# Shaping a nanobody against ribosomal protein uS11

A methionine sits on a helix near an exposed glutamate, offering a greasy side chain close to a charged one. Around them lie a strand bearing two leucines and loops that mix acidic, basic and nonpolar residues. This is our site on bacterial uS11, a protein of the small ribosomal subunit, and our binder is a 113-residue nanobody. Every structure and binding effect here is a model's prediction, and none should be taken as an experimental result.

The target sequence: MSYKKKTKKQKRQIDSAIAHVKSTFNNTLVSITTEDGDVLLRSSSGALGFKGARKGTPFVASQIGTNLAKEMVAMGIKSLEVNLQGPGSGRDSIVRAFQSSGLNISTLRDVTPLPHNGCRAPKKRRV

The starting nanobody: DVQLVESGGGLVQPGGSLRLSCAASESISSFNYIAWYRQGPGEQRELVAVITRKDRTNYADSVKGRFTISRDNAKNMVYLLMSNLRPEDTAVYYCNRGLRSPWGQGTQVTVSS

A model of the two together, with the target as the first chain:
């Protein structure tokens, strides 16, 4: 098929991006993508060599955020949407690191799945 | 430890053209992006052009319409075709795949009337 993508992207700009932050108590994972999902950058607390319970801390998250923000600025990204997922304490630290590096955060969302969203009747006493 | 080696610079008159090359020591098909930067005399290094794995591009406003970034995954090469060069394009040009990668020596482009 098929019909090949005849879409001529007259401007295939990457001056904006989306940060996907997954924060748990044990780790913080971040990927930076285009709107189409093309991965531009990744980082995590493990990739930076942090170990133990410190991997999910605000300090580690701040390091991840600062490093990624420097790279985003260096590749010409000006505007960033941020999608935050998970309960970890590093979420705010990453956002602050992005903001302090001069990126324009156009959108900030908490996309953490709600535990009973999509659940059938709440009759299942699942304690 | 990916090494990127720039070449193709030289002296050219205003309005001229050059094609810069960036040779990678590893397959570039695995890189999320590669970018060209330049640093003029007394200036900070600035982004010139970037290309992603899926061939999305971005250019500094000062070079849009004059420069074209491209790549050849089979040859592990990234190119910067510079056309209609101006004296303000004079700089050392560097290619890099991220600030965590080491910078190469760069290649000098001099546009002189």
């Amino acid at each position: 098929m098929s019909y090949k993508k005849k879409t001529k992207k007259q401007k295939r700009q990457i001056d904006s991006a989306i940060a996907h932050v997954k924060s748990t108590f044990n780790n913080t994972l971040v990927s930076i993508t285009t709107e189409d999902g093309d991965v531009l950058l990744r980082s995590s607390s493990g990739a930076l060599g942090f170990k133990g319970a410190r991997k999910g801390t605000p300090f580690v998250a701040s390091q991840i955020g600062t490093n990624l923000a420097k790279e985003m600025v260096a590749m010409g990204i000006k505007s960033l949407e941020v999608n935050l997922q998970g309960p970890g304490s590093g979420r705010d630290s990453i956002v602050r690191a992005f903001q302090s590096s001069g990126l324009n955060i156009s959108t900030l969302r908490d996309v953490t799945p709600l535990p009973h969203n999509g659940c059938r009747a709440p009759k299942k006493r699942r304690v | 430890d990916v090494q990127l080696v720039e070449s193709g610079g030289g002296l050219v008159q205003p309005g001229g053209s050059l094609r810069l090359s960036c040779a990678a020591s590893e397959s570039i098909s695995s890189f999320n992006y590669i970018a060209w930067y330049r640093q003029g005399p007394g200036e900070q290094r600035e982004l010139v052009a970037v290309i992603t794995r899926k061939d999305r591009t971005n250019y500094a406003d000062s070079v849009k319409g004059r420069f074209t970034i491209s790549r050849d995954n089979a040859k592990n090469m990234v190119y910067l075709l510079m056309s209609n060069l101006r004296p303000e394009d004079t700089a050392v040009y560097y290619c890099n795949r991220g600030l965590r990668s080491p910078w190469g020596q760069g290649t000098q482009v001099t546009v002189s009337s």

Numbering runs sequentially along each chain rather than following an antibody scheme. At the start, the binder's CDR1 lies against the target's Val39, Leu40, Leu41 and Met75. CDR2 meets the loops carrying Arg12, Ile14, Asp36 and Asp38, while CDR3 rests on the helix at Lys70 and Glu71.

All swaps are in the binder. Each candidate is built from the working design, the top-ranked sequence at that moment, and compared with it.

## 1. Tyr33 to Phe

We swap Tyr33 in CDR1 to Phe, and the ranking is essentially unchanged. Both rings lie against the target's Leu41 and Met75. The tyrosine hydroxyl has no target partner in this pose, which probably explains why removing it matters so little. We keep the starting design.

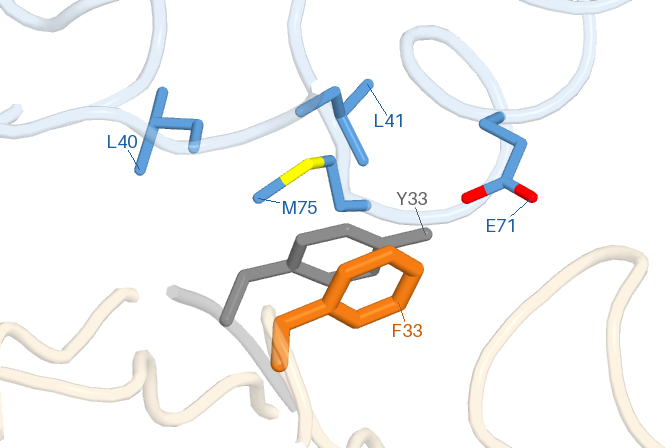
Tyr33 to Phe near the target's Leu41, Glu71 and Met75, with the old side chain gray, the new one orange and target residues blue. These views use one predicted model apiece and draw its polar contacts as dashes; the text goes by what most predictions agree on, which may be fewer bonds.

## 2. Lys54 to Leu

Changing Lys54 in CDR2 to Leu gives a far poorer predicted binder. The lysine rests against the target's Asp38, whereas the candidate cannot be placed reliably at all. A flexible, positive side chain plausibly suits this acidic neighbor better than a hydrocarbon does. Lysine stays.

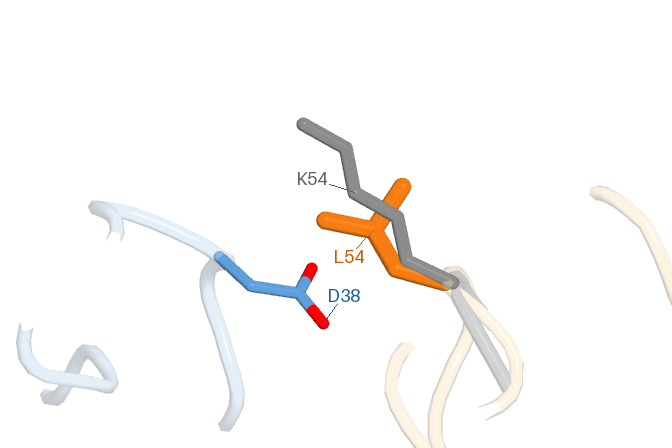
Lys54 to Leu, overlaid on the earlier pose, beside the target's Asp38.

## 3. Arg56 to Trp

With Arg56 in CDR2 changed to Trp, predicted affinity is higher. The arginine touches the target's Arg12, Ile14 and Thr34 and forms salt bridges with Asp36 and Asp38. Tryptophan gives up those salt bridges, but spreads over the same residues, reaches Gln13 and hydrogen-bonds to Asp38.

Its neighbors gain too: the binder's Thr57 pairs backbone to backbone with the target's Ile14, and the binder's Asn58 bonds to the backbone of the target's Gly76. A broad ring with a hydrogen-bond donor seems to seat this loop better than charge pairing does. This becomes the working design.

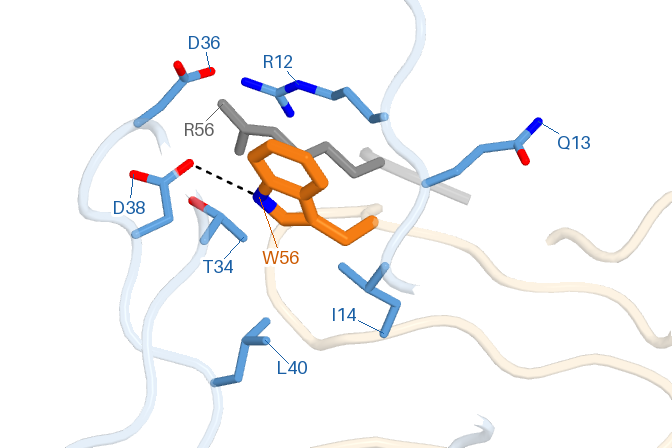
Arg56 to Trp among the target's Arg12, Gln13, Ile14, Thr34, Asp36 and Asp38.

## 4. Leu99 to Asn

Next, Leu99 in CDR3 goes to Asn, and the candidate ranks far worse. Leucine lies along the target's Lys70, Glu71 and Ala74, with a backbone hydrogen bond to Glu71. Asparagine retains only the Ala74 contact, and the binder's framework Tyr37 loses its bond to that alanine's backbone. A new salt bridge from the binder's Arg100 to Glu71 does not compensate. The helix surface appears to favor a nonpolar partner, so we keep leucine.

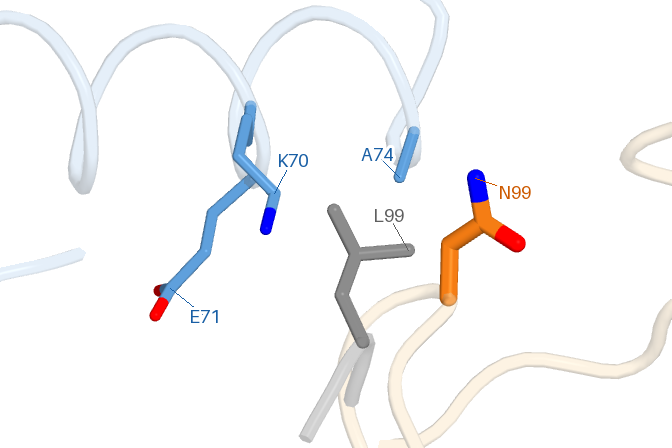
Leu99 to Asn against the target's Lys70, Glu71 and Ala74.

## 5. Tyr33 to Phe

We make the Tyr33 to Phe swap again, now with Trp56 present, and the predicted effect is negative. In this working design, the tyrosine hydrogen-bonds to the target's Glu71. Phenylalanine cannot, and keeps only its Met75 contact. The backbone bond from the binder's Leu99 to Glu71 also disappears.

The hydroxyl apparently matters once it has a partner, so the same swap can be harmless in one background and costly in another. Tyrosine stays.

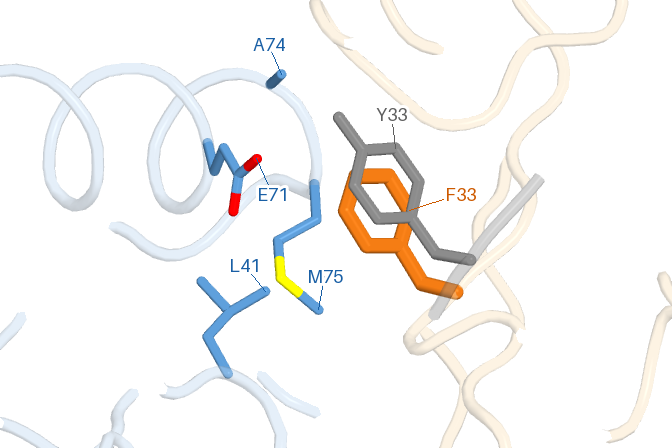
Tyr33 to Phe near the target's Leu41, Glu71, Ala74 and Met75.

## 6. Tyr33 to Phe, Lys54 to Thr, Gly98 to Asp

This candidate combines Tyr33 to Phe, Lys54 to Thr and Gly98 to Asp, and its predicted affinity is much lower. No dependable complex emerges. It lacks the hydroxyl that bonds to the target's Glu71, and replaces a lysine whose contact is now a backbone hydrogen bond with the target's Arg12. It also puts an acid in CDR3 where glycine skims Glu71, inviting repulsion. We cannot divide the blame, and keep none of them.

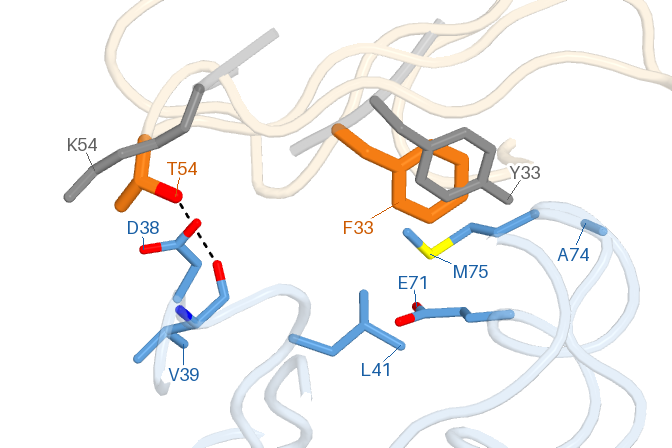
Tyr33 to Phe and Lys54 to Thr, with the target's Asp38, Val39, Leu41, Glu71 and Met75.

## 7. Leu99 to Val

Shortening Leu99 to Val leaves the ranking about level. Valine loses touch with the target's Lys70 and Ala74, but still rests on Glu71 and preserves the backbone bond to it. Set beside asparagine, this suggests that nonpolar character and backbone placement matter more than reach. The working design retains leucine.

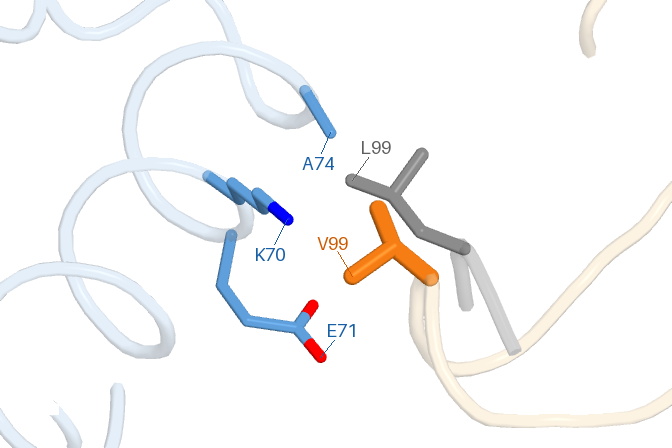
Leu99 to Val beside the target's Lys70, Glu71 and Ala74.

## 8. Thr52 to Leu, Trp56 to Tyr, Asn58 to Lys

Within CDR2, Thr52 goes to Leu, Trp56 to Tyr and Asn58 to Lys, and the predicted effect is strongly negative. The binder's position becomes uncertain. Leucine adds bulk where threonine meets the target's Ile14 and Leu40, and tyrosine offers a smaller ring than tryptophan. Lysine replaces an amide that bonds to the target backbone at Met75 and Gly76. Any of these could be responsible, and all are dropped.

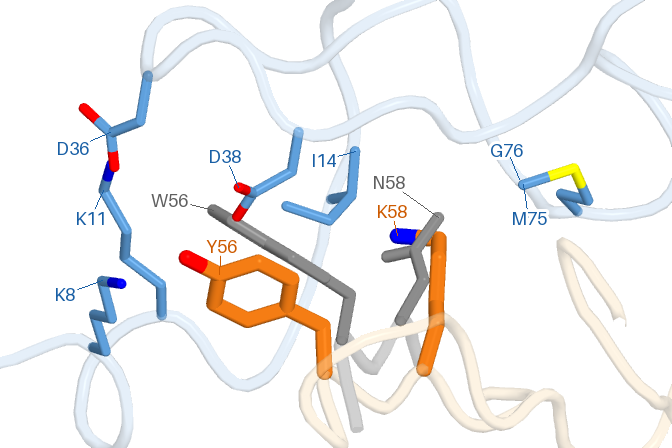
Trp56 to Tyr and Asn58 to Lys, with the target's Ile14, Asp36, Asp38, Met75 and Gly76.

## 9. Val50 to Ile, Trp56 to Asn, Asn58 to Ala

Also in CDR2, swapping Val50 to Ile, Trp56 to Asn and Asn58 to Ala makes a much poorer predicted binder. The model finds no trustworthy arrangement. Isoleucine enlarges a residue touching the target's Ile14, while the other swaps remove the broad ring and the backbone-binding amide. Those losses are plausible causes, though neither is isolated. The working design stands.

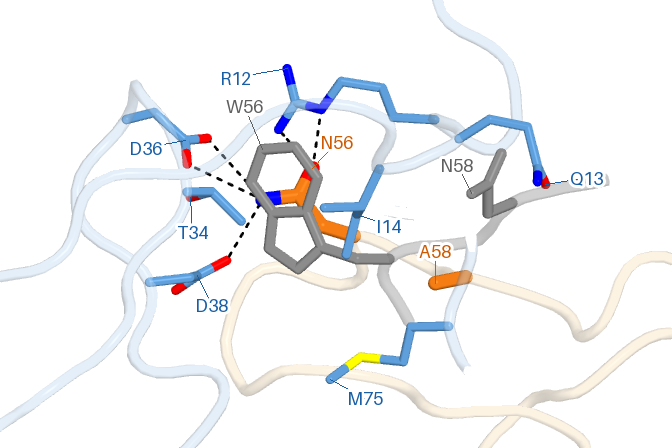
Trp56 to Asn and Asn58 to Ala near the target's Arg12, Ile14, Asp36, Asp38 and Met75.

## 10. Thr57 to Lys, Leu99 to Val, Ser101 to Ala

Here Thr57 becomes Lys, Leu99 becomes Val and Ser101 becomes Ala, and the candidate ranks better. Lys57 keeps threonine's backbone pairing with the target's Arg12 and Ile14. Val99 holds on to the target's Lys70 and Glu71, backbone bond included, but leaves Ala74. Position 101 in CDR3 has no lasting target contact either way.

These contacts do not explain the gain. Valine alone was neutral, which points to the other swaps or to the combination. All three enter the working design.

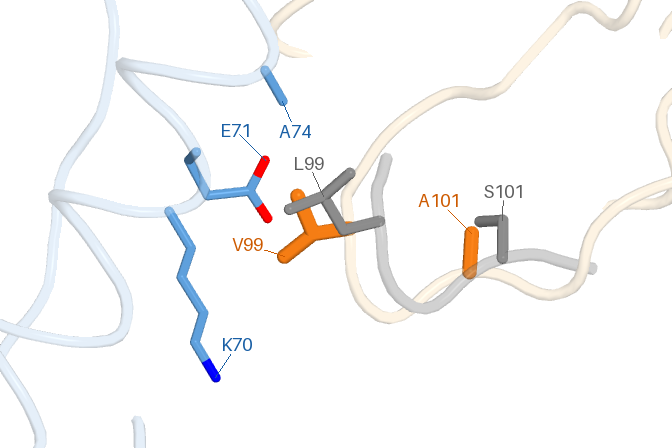
Leu99 to Val and Ser101 to Ala, with the target's Lys70, Glu71 and Ala74.

## 11. Tyr33 to Lys, Val50 to Ala, Asp55 to Ile

When Tyr33 goes to Lys, Val50 to Ala and Asp55 to Ile, predicted affinity is far lower. No pose is convincing. Lysine could in principle pair with the target's Glu71, but it lacks the ring that covers Leu41 and Met75. The binder's Val50 and Asp55 only graze the target's Met75 and Arg12, respectively, so the lost tyrosine is the natural suspect, though an unproven one. Nothing carries forward.

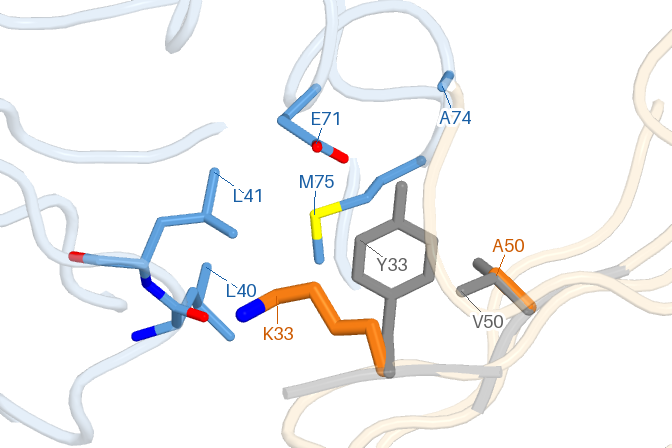
Tyr33 to Lys and Val50 to Ala, overlaid on the earlier pose, near the target's Leu40, Leu41, Glu71 and Met75.

## 12. Asn32 to Ser, Val50 to Ile, Val99 to Gly

The set of Asn32 to Ser, Val50 to Ile and Val99 to Gly ranks much worse. We get no reliable complex to inspect. Serine shortens a CDR1 residue touching the target's Leu41, and isoleucine adds bulk near Met75. Glycine removes the side chain lying on the target's Lys70 and Glu71, and may loosen CDR3. The effects cannot be separated, and we discard the set.

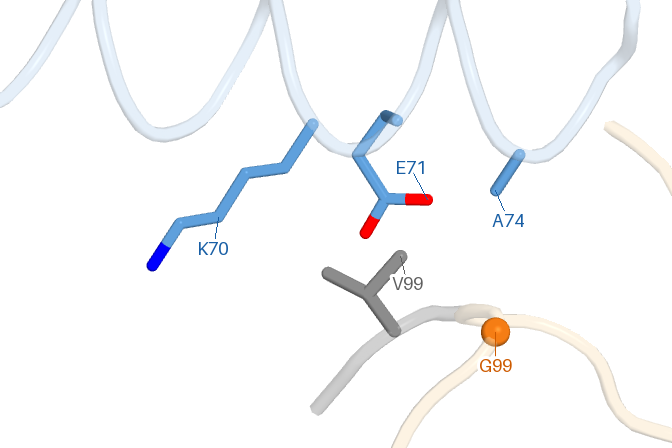
Val99 to Gly, overlaid on the earlier pose, beside the target's Lys70, Glu71 and Ala74.

## 13. Tyr33 to Gln

For Tyr33 to Gln alone, the predicted effect is sharply negative. Tyrosine both covers the target's Leu41 and Met75 and bonds to Glu71, while the glutamine candidate has no well-defined placement. An amide can donate a hydrogen bond, so that ability alone seems insufficient here. We keep tyrosine.

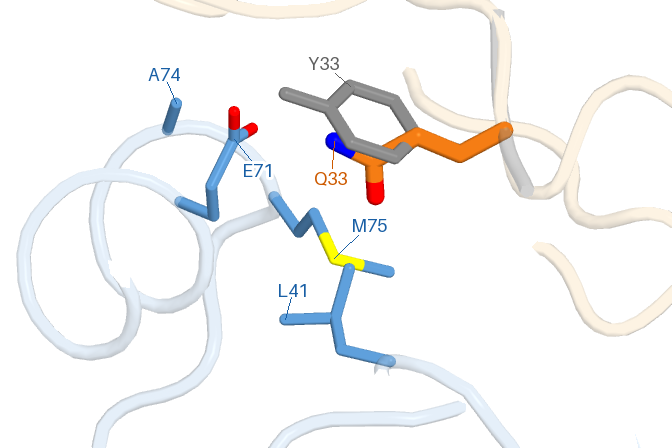
Tyr33 to Gln, overlaid on the earlier pose, among the target's Leu41, Glu71, Ala74 and Met75.

## 14. Tyr33 to Phe, Lys57 to Gln, Gly98 to Leu

Combining Tyr33 to Phe, Lys57 to Gln and Gly98 to Leu yields a far poorer predicted binder. Its docking is unresolved. The hydroxyl that reaches the target's Glu71 is gone, and leucine may crowd the spot where glycine brushes that glutamate. Position 57 binds through its backbone, which glutamine could in principle preserve. No single cause is established, and the working design is unchanged.

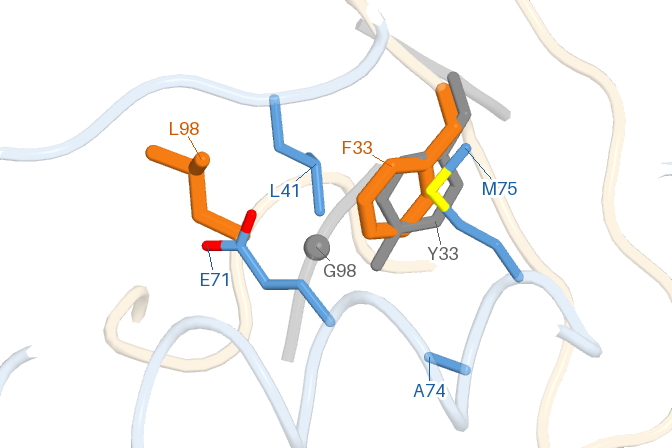
Tyr33 to Phe and Gly98 to Leu near the target's Leu41, Glu71, Ala74 and Met75.

## 15. Tyr33 to Ala

Cutting Tyr33 back to Ala sends predicted affinity much lower. The model cannot settle on a binding mode. A methyl group is nonpolar, but it is probably too small to span the target's Leu41 and Met75, and it offers Glu71 no side-chain donor. Tyrosine remains.

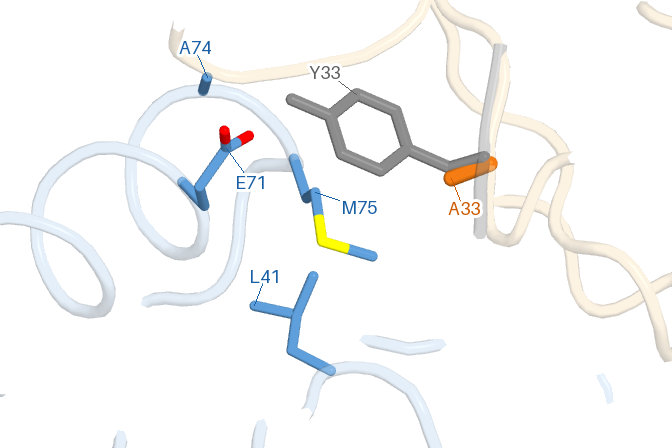
Tyr33 to Ala, overlaid on the earlier pose, with the target's Leu41, Glu71, Ala74 and Met75.

## 16. Thr52 to Ala

Cutting Thr52 in CDR2 back to Ala has a positive predicted effect. Threonine presses on the target's Leu40, whereas alanine only brushes Ile14, Leu40 and Met75. The binder's Lys54 also loses its backbone bond with the target's Arg12.

Lighter contact gives no obvious reason for a gain. Perhaps a small side chain without a hydroxyl fits more comfortably among these nonpolar residues. Ala52 joins the working design.

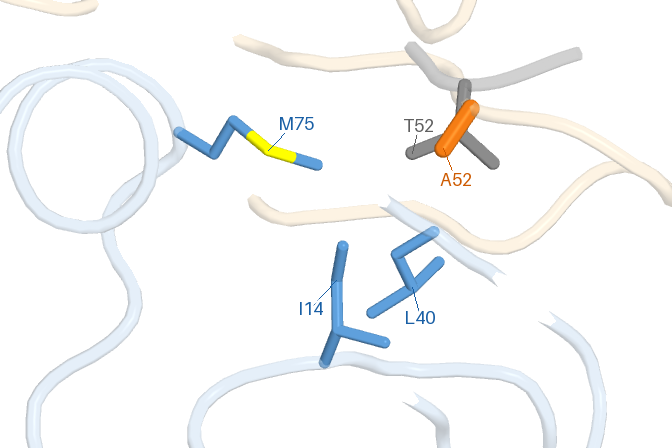
Thr52 to Ala among the target's Ile14, Leu40 and Met75.

## 17. Ala52 to Tyr, Asp55 to Glu, Val99 to Ile

With Ala52 to Tyr, Asp55 to Glu and Val99 to Ile together, the candidate ranks far worse. It has no credible pose. The swaps at 55, near the target's Arg12, and at 99, on the helix, are conservative. Tyrosine at 52 is much larger and may crowd the target's Ile14, Leu40 and Met75, although it is not tested alone. We adopt none of them.

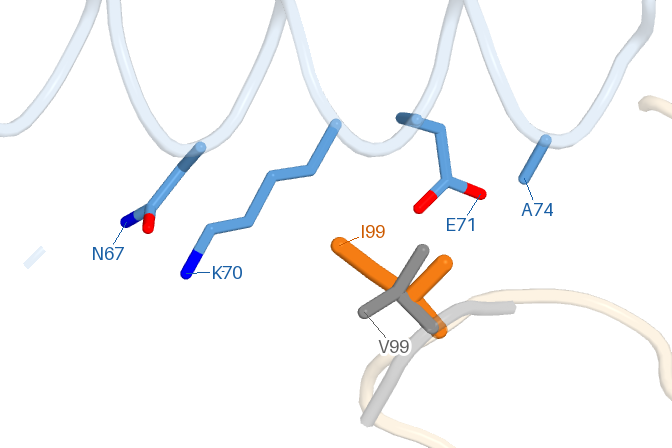
Val99 to Ile beside the target's Asn67, Lys70, Glu71 and Ala74.

## 18. Arg53 to Tyr

Replacing Arg53 in CDR2 with Tyr leaves predicted affinity far lower. The arginine makes only glancing contact with the target's Val39, yet the candidate cannot be positioned with any certainty. So slight a contact does not account for the loss; charge or loop shape might. Arginine stays.

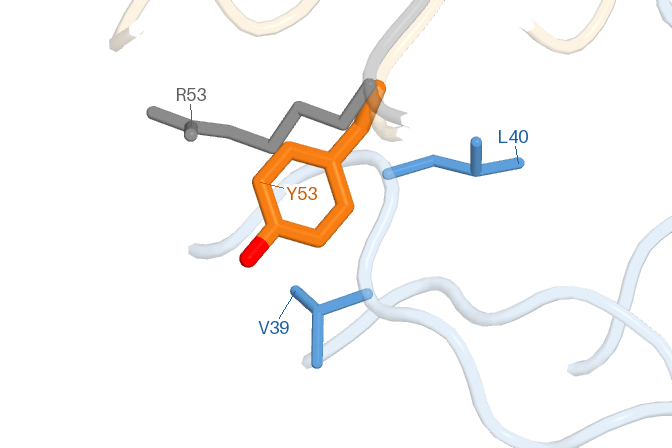
Arg53 to Tyr, overlaid on the earlier pose, near the target's Val39 and Leu40.

## 19. Tyr33 to Glu

Swapping Tyr33 to Glu produces a much poorer predicted binder. Again, no dependable complex is modelled. The swap removes the ring from the target's Leu41 and Met75 and puts a negative charge where a donor meets Glu71, which probably compounds the loss. We retain tyrosine.

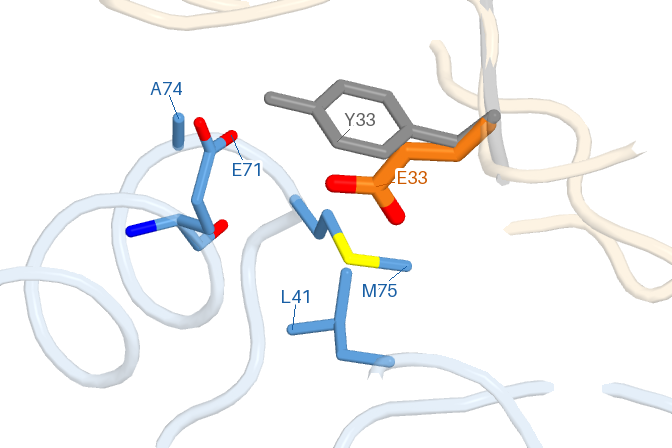
Tyr33 to Glu, overlaid on the earlier pose, among the target's Leu41, Glu71, Ala74 and Met75.

## The resulting design

The best design overall is candidate 16, which carries Thr52 to Ala, Arg56 to Trp, Thr57 to Lys, Leu99 to Val and Ser101 to Ala. It ranks far better than the start, and its interface is predicted with confidence.

Its sequence: DVQLVESGGGLVQPGGSLRLSCAASESISSFNYIAWYRQGPGEQRELVAVIARKDWKNYADSVKGRFTISRDNAKNMVYLLMSNLRPEDTAVYYCNRGVRAPWGQGTQVTVSS

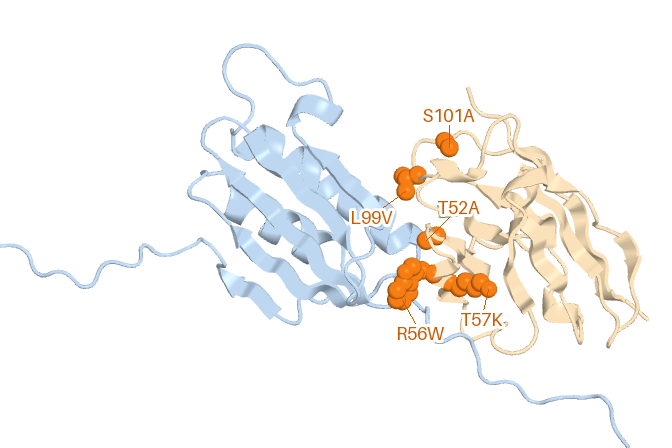
The whole final complex, with the target pale blue, the binder pale orange and side chains that differ from the start shown as orange spheres.

## What this target wants from a binder

At binder position 33, the predictions favor tyrosine, whose ring covers the target's Leu41 and Met75 while its hydroxyl reaches Glu71. At 56 they favor tryptophan, spread across the target's Arg12 to Ile14, Thr34 and Asp36 and bonded to Asp38. Lysine suits 54, where it forms a salt bridge with Asp38 in the final model.

The target's backbone matters as well. The binder's residue 57 pairs with it at Arg12 and Ile14, Asn58 bonds to it at Ile14, Met75 and Gly76, and Tyr37 at Ala74. Along the helix, the predictions favor leucine or valine at binder position 99, with the backbone bond to the target's Glu71 intact. At 52, they prefer a small alanine to threonine.

They argue against losing the ring at 33, or its hydroxyl once that is engaged, and against Leu at 54, Asn at 99 and Tyr at 53. Bulk at 52 and replacements for Gly98 or Asn58 also look risky, though that evidence comes only from combined swaps.